# Side-chain replacements in a minibinder against a response regulator

The surface covered by this binder was a largely hydrophobic helix face with acidic residues at either end, together with a neighbouring strand and loop. It belonged to a Cyanophyceae response regulator with CheY-like receiver, AAA-type ATPase and DNA-binding domains, of which the sequence shown may be a single domain.

Target: MSNQNLTIRRVLIADDDDDSRIMLSFLLEEEGWQVEEASNGKEALEKVIEEQPDLVILDNRMPELTGVEVYQQLKSQGIEMPIVLTTAHGYLEELALNFGIPYFVSKPYDIPKLLQTIESAYREYRH

Starting minibinder, 63 residues: SEFEREVEALPEEDRAEYRLSSAELARQIGPDRVRRLRFAAREYEGGPEIMLRLLRKFAPVPV

Here is the predicted structure of the unmutated complex.
């Protein structure tokens, strides 16, 4: 019996660095995700609301809105969904503690850890 | 550079494939874009390995 992929998991990747965004998009496509992209925080917020991806990955340093600011605005609107924050090494614990962000990964990425964090965030929402 | 040293640490067959596929991708999209992708690969532990995976998808070369 042939099974089509009955569930397509969609991820929004938000990063203002085009080459960083392309590389992460490639990795997640190889892992079976359908990828949408945003190049700044305002575009990311708009696309989450309009396209309702299954998971969002936010680089923290973006123009318009930072990743933390996007997270805070989604939370303030009552939007509960898997969100993974990525950031440069050195600020990770303060971001998590100060803003209650449960899923974050520092650069440089350990690919198994990155993928595990993404899967853990996705599974928490059981969707 | 550290990235180039990591490339030299790949098995010989992977190093050859990396170099050939990098040249092929550079012919397709320009050498500057390939250089930028290599810089982005530095955001990953094991950057040459993820770059090789990308090269295999977009610019495969004969074994």
């Amino acid at each position: 019996m042939s099974n089509q992929n009955l569930t397509i998991r969609r991820v929004l990747i938000a990063d203002d660095d085009d080459d960083s965004r392309i590389m992460l998009s490639f990795l997640l496509e190889e892992e079976g995700w359908q990828v949408e992209e945003a190049s700044n925080g305002k575009e990311a917020l708009e696309k989450v609301i309009e396209e309702q991806p299954d998971l969002v990955i936010l680089d923290n340093r973006m123009p318009e809105l930072t990743g933390v600011e996007v997270y805070q605005q989604l939370k303030s609107q009552g939007i509960e969904m898997p969100i993974v924050l990525t950031t440069a090494h050195g600020y990770l614990e303060e971001l998590a503690l100060n803003f209650g962000i449960p899923y974050f990964v520092s650069k440089p990425y350990d690919i198994p850890k990155l993928l595990q964090t993404i899967e853990s965030a996705y599974r928490e929402y059981r969707h | 550079s550290e990235f180039e040293r990591e490339v030299e640490a790949l098995p010989e067959e992977d190093r050859a494939e990396y170099r050939l596929s990098s040249a092929e991708l550079a012919r397709q999209i320009g050498p500057d874009r390939v250089r930028r992708l290599r810089f982005a690969a530095r955001e990953y532990e094991g950057g040459p390995e993820i770059m090789l995976r990308l090269l295999r998808k977009f610019a495969p070369v004969p074994v």

The binder met this surface with helix 3, helix 4 and the loop between them. Each variant was built on the running best and compared with it. However plausible they look, all structures and binding effects here were computed, not measured.

## L37F

With L37F in place, the binder was predicted to bind about equally well. In binder helix 3, Leu37 had rested against target Ile22 and Met23, whereas phenylalanine reached Asp19 and Ile22. The ring apparently just traded one neighbour for another, and leucine stayed.

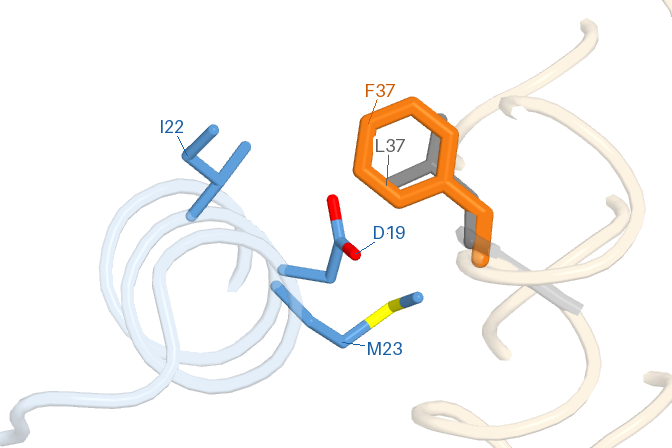
L37F beside target Asp19, Ile22 and Met23, with the old side chain gray, the new one orange and target residues blue. The close-ups each come from a single predicted structure, whose polar contacts are dashed; the text follows the consensus of the predictions, so the two can differ.

## L54T

If I had to sum up the prediction for L54T, it would be "much worse". Leu54, in binder helix 4, had lain against target Met23 and Phe26, but the variant could not be placed reliably. Threonine is polar and beta-branched, probably a poor match for a helical position facing hydrophobic residues.

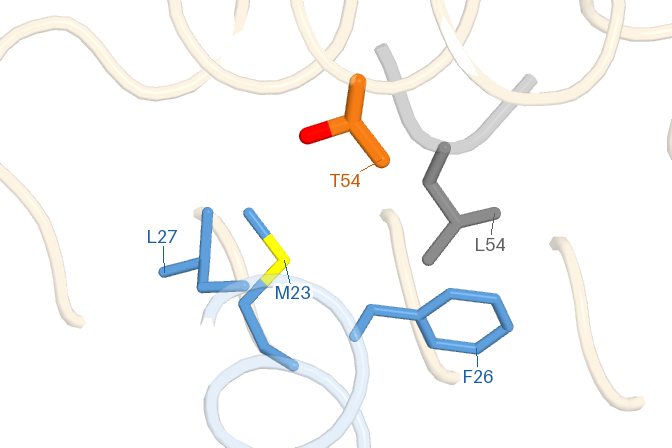
L54T with target Met23, Phe26 and Leu27.

## L54A

The computed verdict on L54A was that it made little difference. Alanine retained target Phe26 but lost Met23, as did binder Leu37, while binder Ile50 picked up Phe26. Since such a small residue was tolerated, lost bulk alone seemed unlikely to explain the threonine result. The starting design remained the running best.

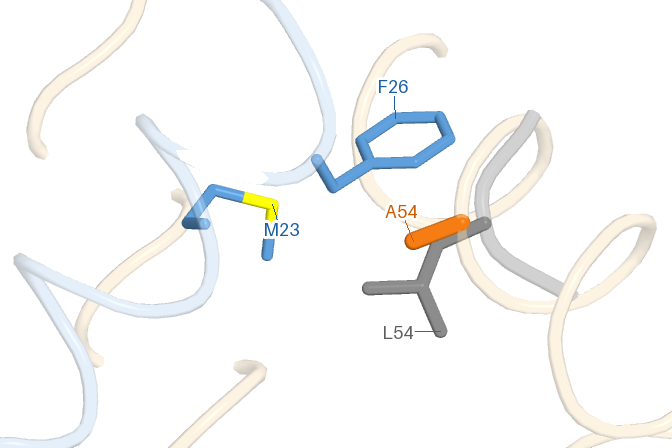
L54A with target Met23 and Phe26.

## F58Y

F58Y went down as an improved binder in the predictions and became the running best. Phe58, in binder helix 4, had leaned on target Phe26, yet tyrosine only grazed that ring, and binder Leu37 lost target Met23. These contacts did not explain the gain.

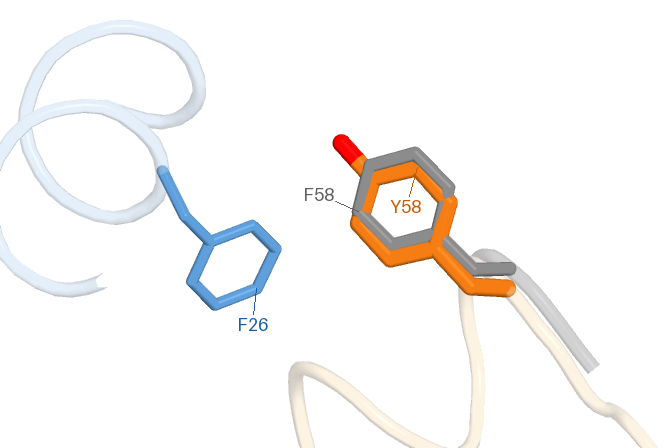
F58Y beside target Phe26.

## L54F

L54F strengthened predicted binding and was carried forward with F58Y. Phenylalanine preserved leucine's contacts with target Met23 and Phe26 and added Ile22, while binder Arg33 settled against target Asp19. The broader side chain plausibly covered more of the hydrophobic helix face.

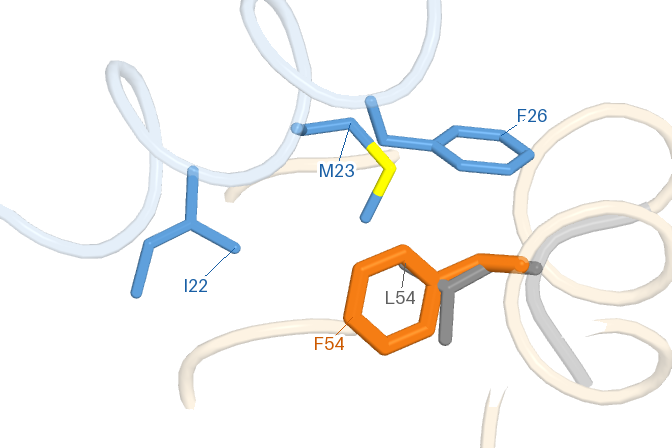
L54F with target Ile22, Met23 and Phe26.

## I50F

It seemed that I50F left predicted affinity far lower. In the running best, Ile50 of binder helix 4 nestled among target Met23, Leu27 and Ile111. No dependable binding arrangement emerged with phenylalanine, perhaps because the rigid ring was too large for that space.

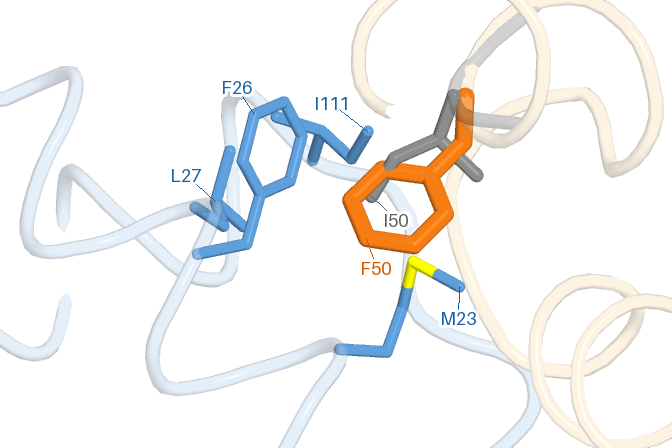
I50F laid onto the earlier design's pose, with target Met23, Phe26, Leu27 and Ile111.

## Y44F

Once Y44F was made, the binder was expected to bind better, and this replacement joined the running best. Tyr44, in the binder loop, had contacted target Met23, Tyr109 and Ile111 and hydrogen-bonded to the Leu24 backbone. Phenylalanine gave up that bond, kept the other contacts and added packing against Leu24 and Leu27, suggesting that this hydrophobic site preferred a ring without a hydroxyl.

Elsewhere, binder Ile50 exchanged target Ile111 for Phe26, binder Tyr58 closed onto Phe26, and binder Glu43 came near the like-charged target Asp15.

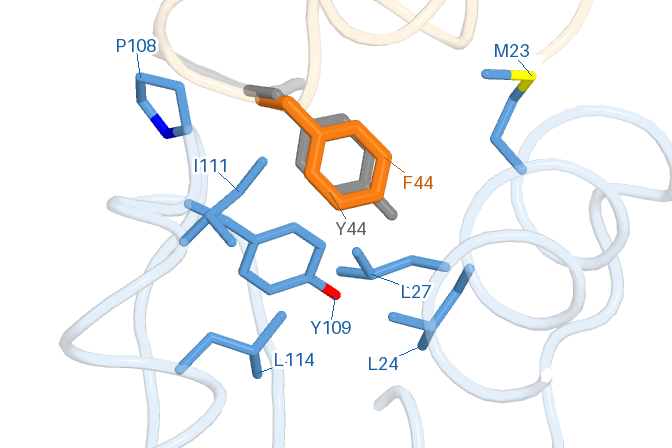
Y44F among target Met23, Leu24, Leu27, Tyr109 and Ile111.

## F44V

In short, the prediction for F44V was far worse. Binder Phe44 had spanned from the target's Met23 helix to Tyr109 and Ile111, and valine yielded no trustworthy complex. It was probably too short to bridge them, despite being hydrophobic.

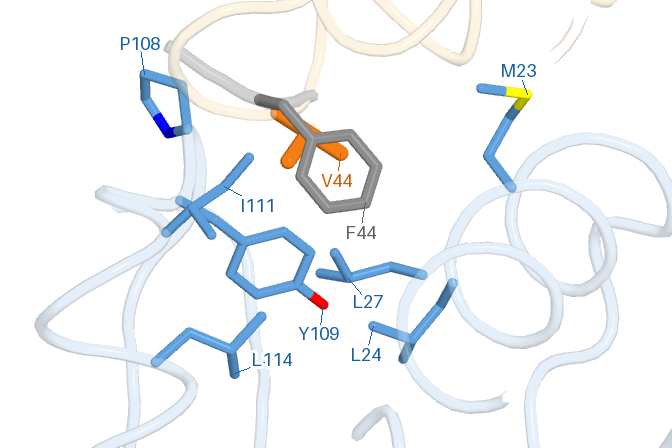
F44V laid onto the earlier design's pose, with target Met23, Leu24, Leu27, Tyr109 and Ile111.

## G46N

The G46N variant was judged inconsequential for predicted binding and was not kept. Neither glycine nor asparagine at this binder loop position made steady contact with the target, which fitted the neutral result.

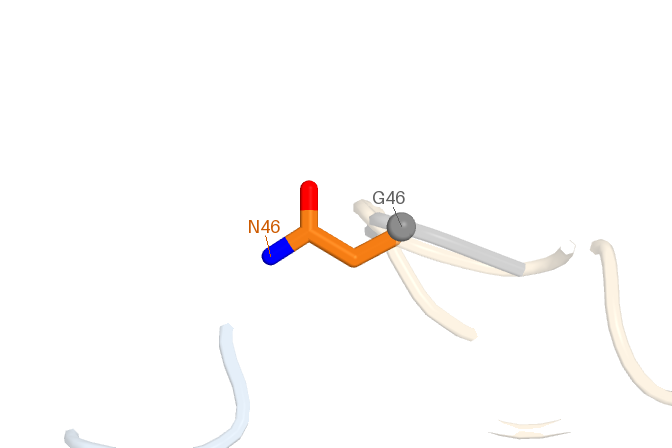
G46N, with no target residue close enough to draw.

## E43Y

E43Y came out as a badly impaired binder in the predictions. Glu43, in binder helix 3, had formed a salt bridge with target Lys107 and a hydrogen bond with Ser20. Tyrosine merely packed against both and hydrogen-bonded to target Asp17 instead, while binder Leu37 lost target Ile22. The backbone bond to target Tyr109 survived, pointing to the missing carboxylate as the likely cost.

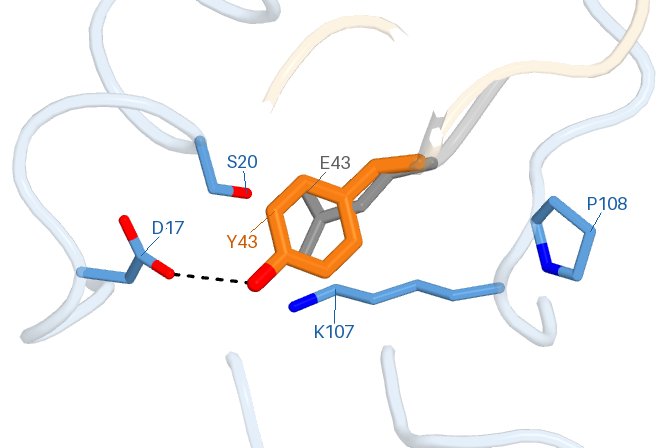
E43Y with target Asp17, Ser20, Lys107 and Pro108.

## R42Y

R42Y left modelled binding essentially as it was. Arginine and tyrosine at this position in binder helix 3 both only brushed target Pro108, so there was presumably little to gain or lose. Arginine stayed.

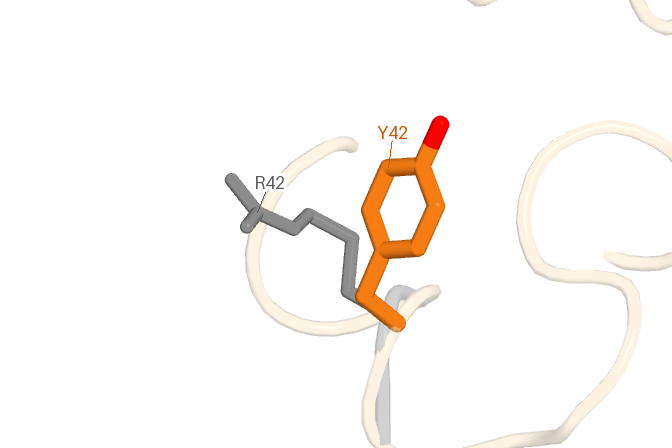
R42Y, with no target residue near enough to be shown.

## I50L

I50L appeared to leave predicted affinity about where it was. Binder Ile50 now touched target Met23, Phe26 and Leu27, and leucine held the first two. An aliphatic residue of the same size seemed sufficient, but the running best kept isoleucine.

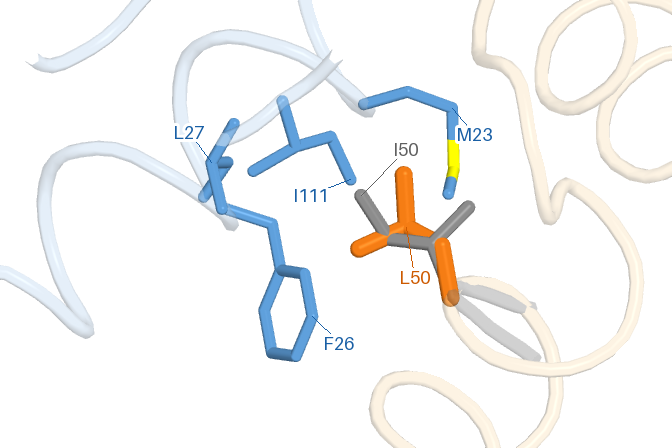
I50L with target Met23, Phe26, Leu27 and Ile111.

## E43P

With E43P, the binder was predicted to bind far worse, and its position on the target was uncertain. Proline lacks the carboxylate that had engaged target Ser20 and Lys107. It may also have distorted binder helix 3 where the backbone bonded to target Tyr109.

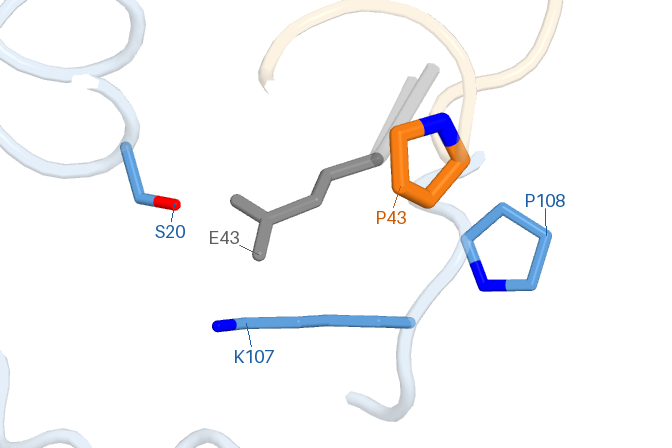
E43P laid onto the earlier design's pose, with target Ser20, Lys107 and Pro108.

## E45Q

In a word, the prediction for E45Q was worse. Glu45, in the binder loop, had lain along target Pro108, Tyr109 and Asp110, sharing a backbone hydrogen bond with Tyr109. Glutamine kept all of this, removed the like-charge pairing with Asp110 and added a hydrogen bond to the Pro108 backbone. Those changes looked favorable and did not account for the decline.

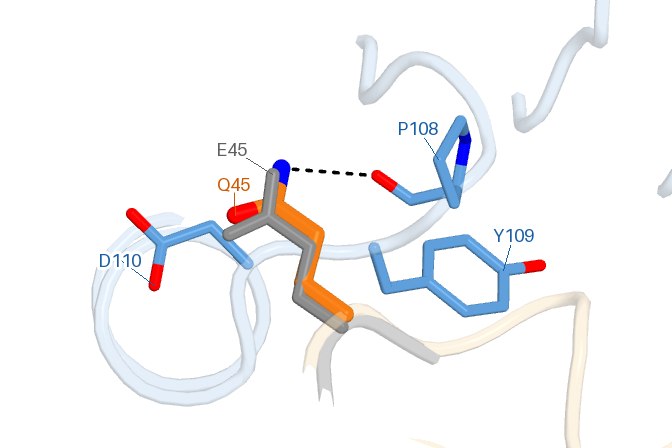
E45Q with target Pro108, Tyr109 and Asp110.

## E45P

The computed verdict on E45P was strongly detrimental, and no reliable complex emerged. Proline has no amide hydrogen and restricts the backbone, so it may have disrupted the main-chain pairing that binder Glu45 had made with target Tyr109.

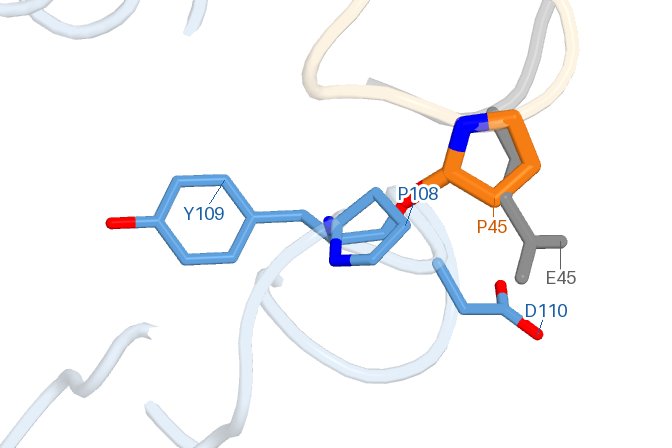
E45P beside target Pro108, Tyr109 and Asp110.

## R53I

R53I ranked as a severely impaired binder in the modelling. In the running best, Arg53 of binder helix 4 lay against target Phe26 and formed a salt bridge with Glu30. Isoleucine kept only the Phe26 contact. Binder Ile50 also lost target Phe26 and Leu27, and binder Leu37 lost Ile22, so the charge pair may have helped seat the surrounding hydrophobic residues.

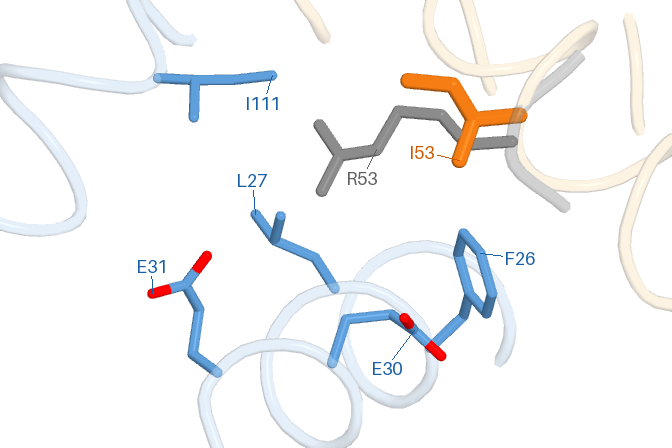
R53I with target Phe26, Leu27, Glu30, Glu31 and Ile111.

## F44T

F44T greatly weakened predicted binding. The binder adopted a different pose, in which threonine just skimmed target Phe26 and made none of the ring's former contacts. As with valine, a short branched residue seemed unable to anchor the binder loop.

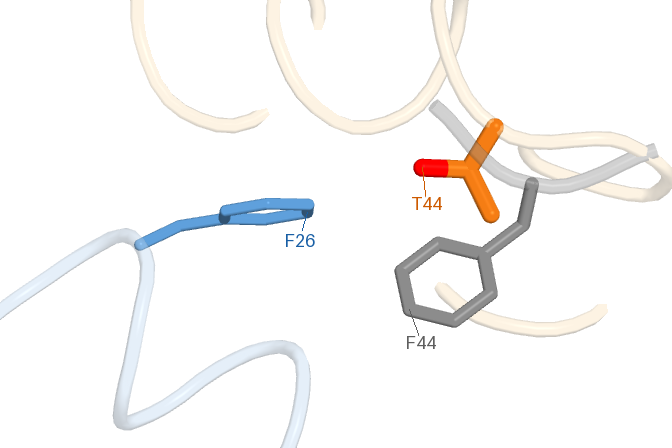
F44T near target Phe26, with the old binder laid onto the new pose.

## E43R

E43R appeared to leave computed affinity much lower. Arginine retained the hydrogen bonds to target Ser20 and Tyr109 and found a salt bridge with Asp17, but put a positive charge beside Lys107. Binder Glu45 and Tyr58 also lost their packing against target Pro108 and Phe26, respectively. As with tyrosine, reaching Asp17 apparently could not compensate for losing the Lys107 salt bridge.

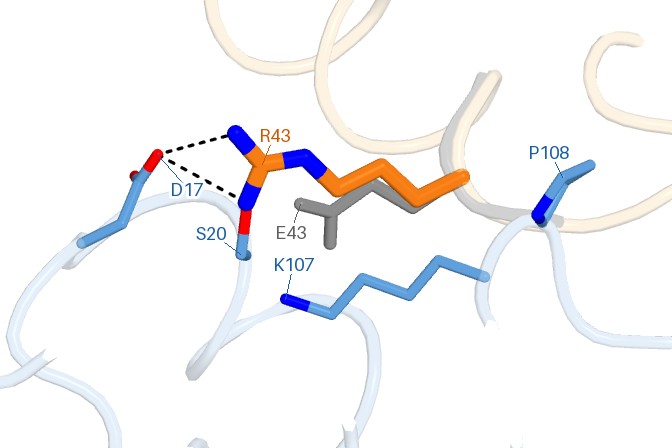
E43R with target Asp17, Ser20, Lys107 and Pro108.

## F54I

When F54I was made, the binder was expected to bind far worse. Isoleucine still touched target Met23 and Phe26 but missed Ile22. Binder Leu37 lost Ile22 too, and binder Ile50 lost Phe26. Shorter reach probably contributed, and beta-branching may have as well, since threonine had fared badly here while alanine was tolerated.

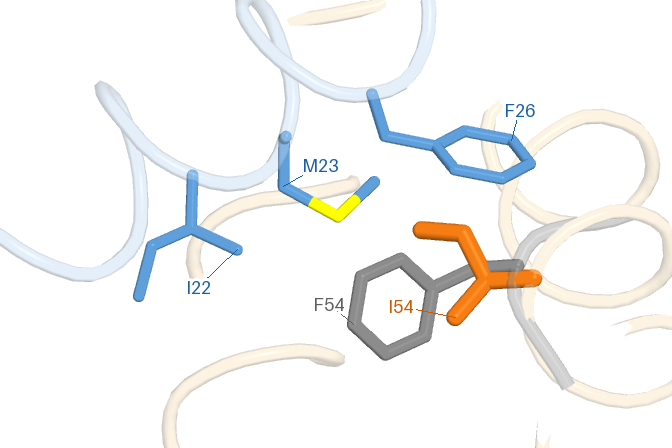
F54I with target Ile22, Met23 and Phe26.

## Y44F/L54F/F58Y and what the target wanted

The best design overall carried Y44F/L54F/F58Y and ranked far above the start in predicted binding.

Final sequence: SEFEREVEALPEEDRAEYRLSSAELARQIGPDRVRRLRFAAREFEGGPEIMLRFLRKYAPVPV

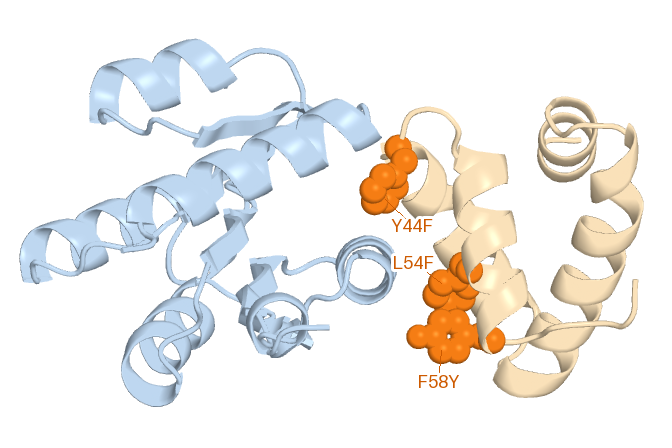
The final complex, with the target pale blue, the binder pale orange and the Y44F/L54F/F58Y side chains as orange spheres.

The predictions favored a hydrophobic centre built on two binder phenylalanines. Phe44 joined target Met23, Leu24 and Leu27 to Tyr109 and Ile111, while Phe54 covered Ile22, Met23 and Phe26. Binder position 50 suited isoleucine or leucine, and position 58 favored tyrosine over phenylalanine for reasons that remained unclear. Positions 37, 42 and 46 each tolerated the one replacement tried.

Around that centre, the predictions favored binder Glu43 facing target Lys107 and Ser20, binder Arg53 facing Glu30, and binder Glu45 along the Tyr109 loop. Binder Arg33 and Arg36 also paired with target Asp19, and binder Lys57 with Glu29, though none of those three was varied.

On the binder, the choices predicted to be worth avoiding were short branched residues at 44, beta-branching at 54, phenylalanine at 50, proline at 43 or 45, and replacements that removed or reversed the charge at 43 or removed it at 45 or 53.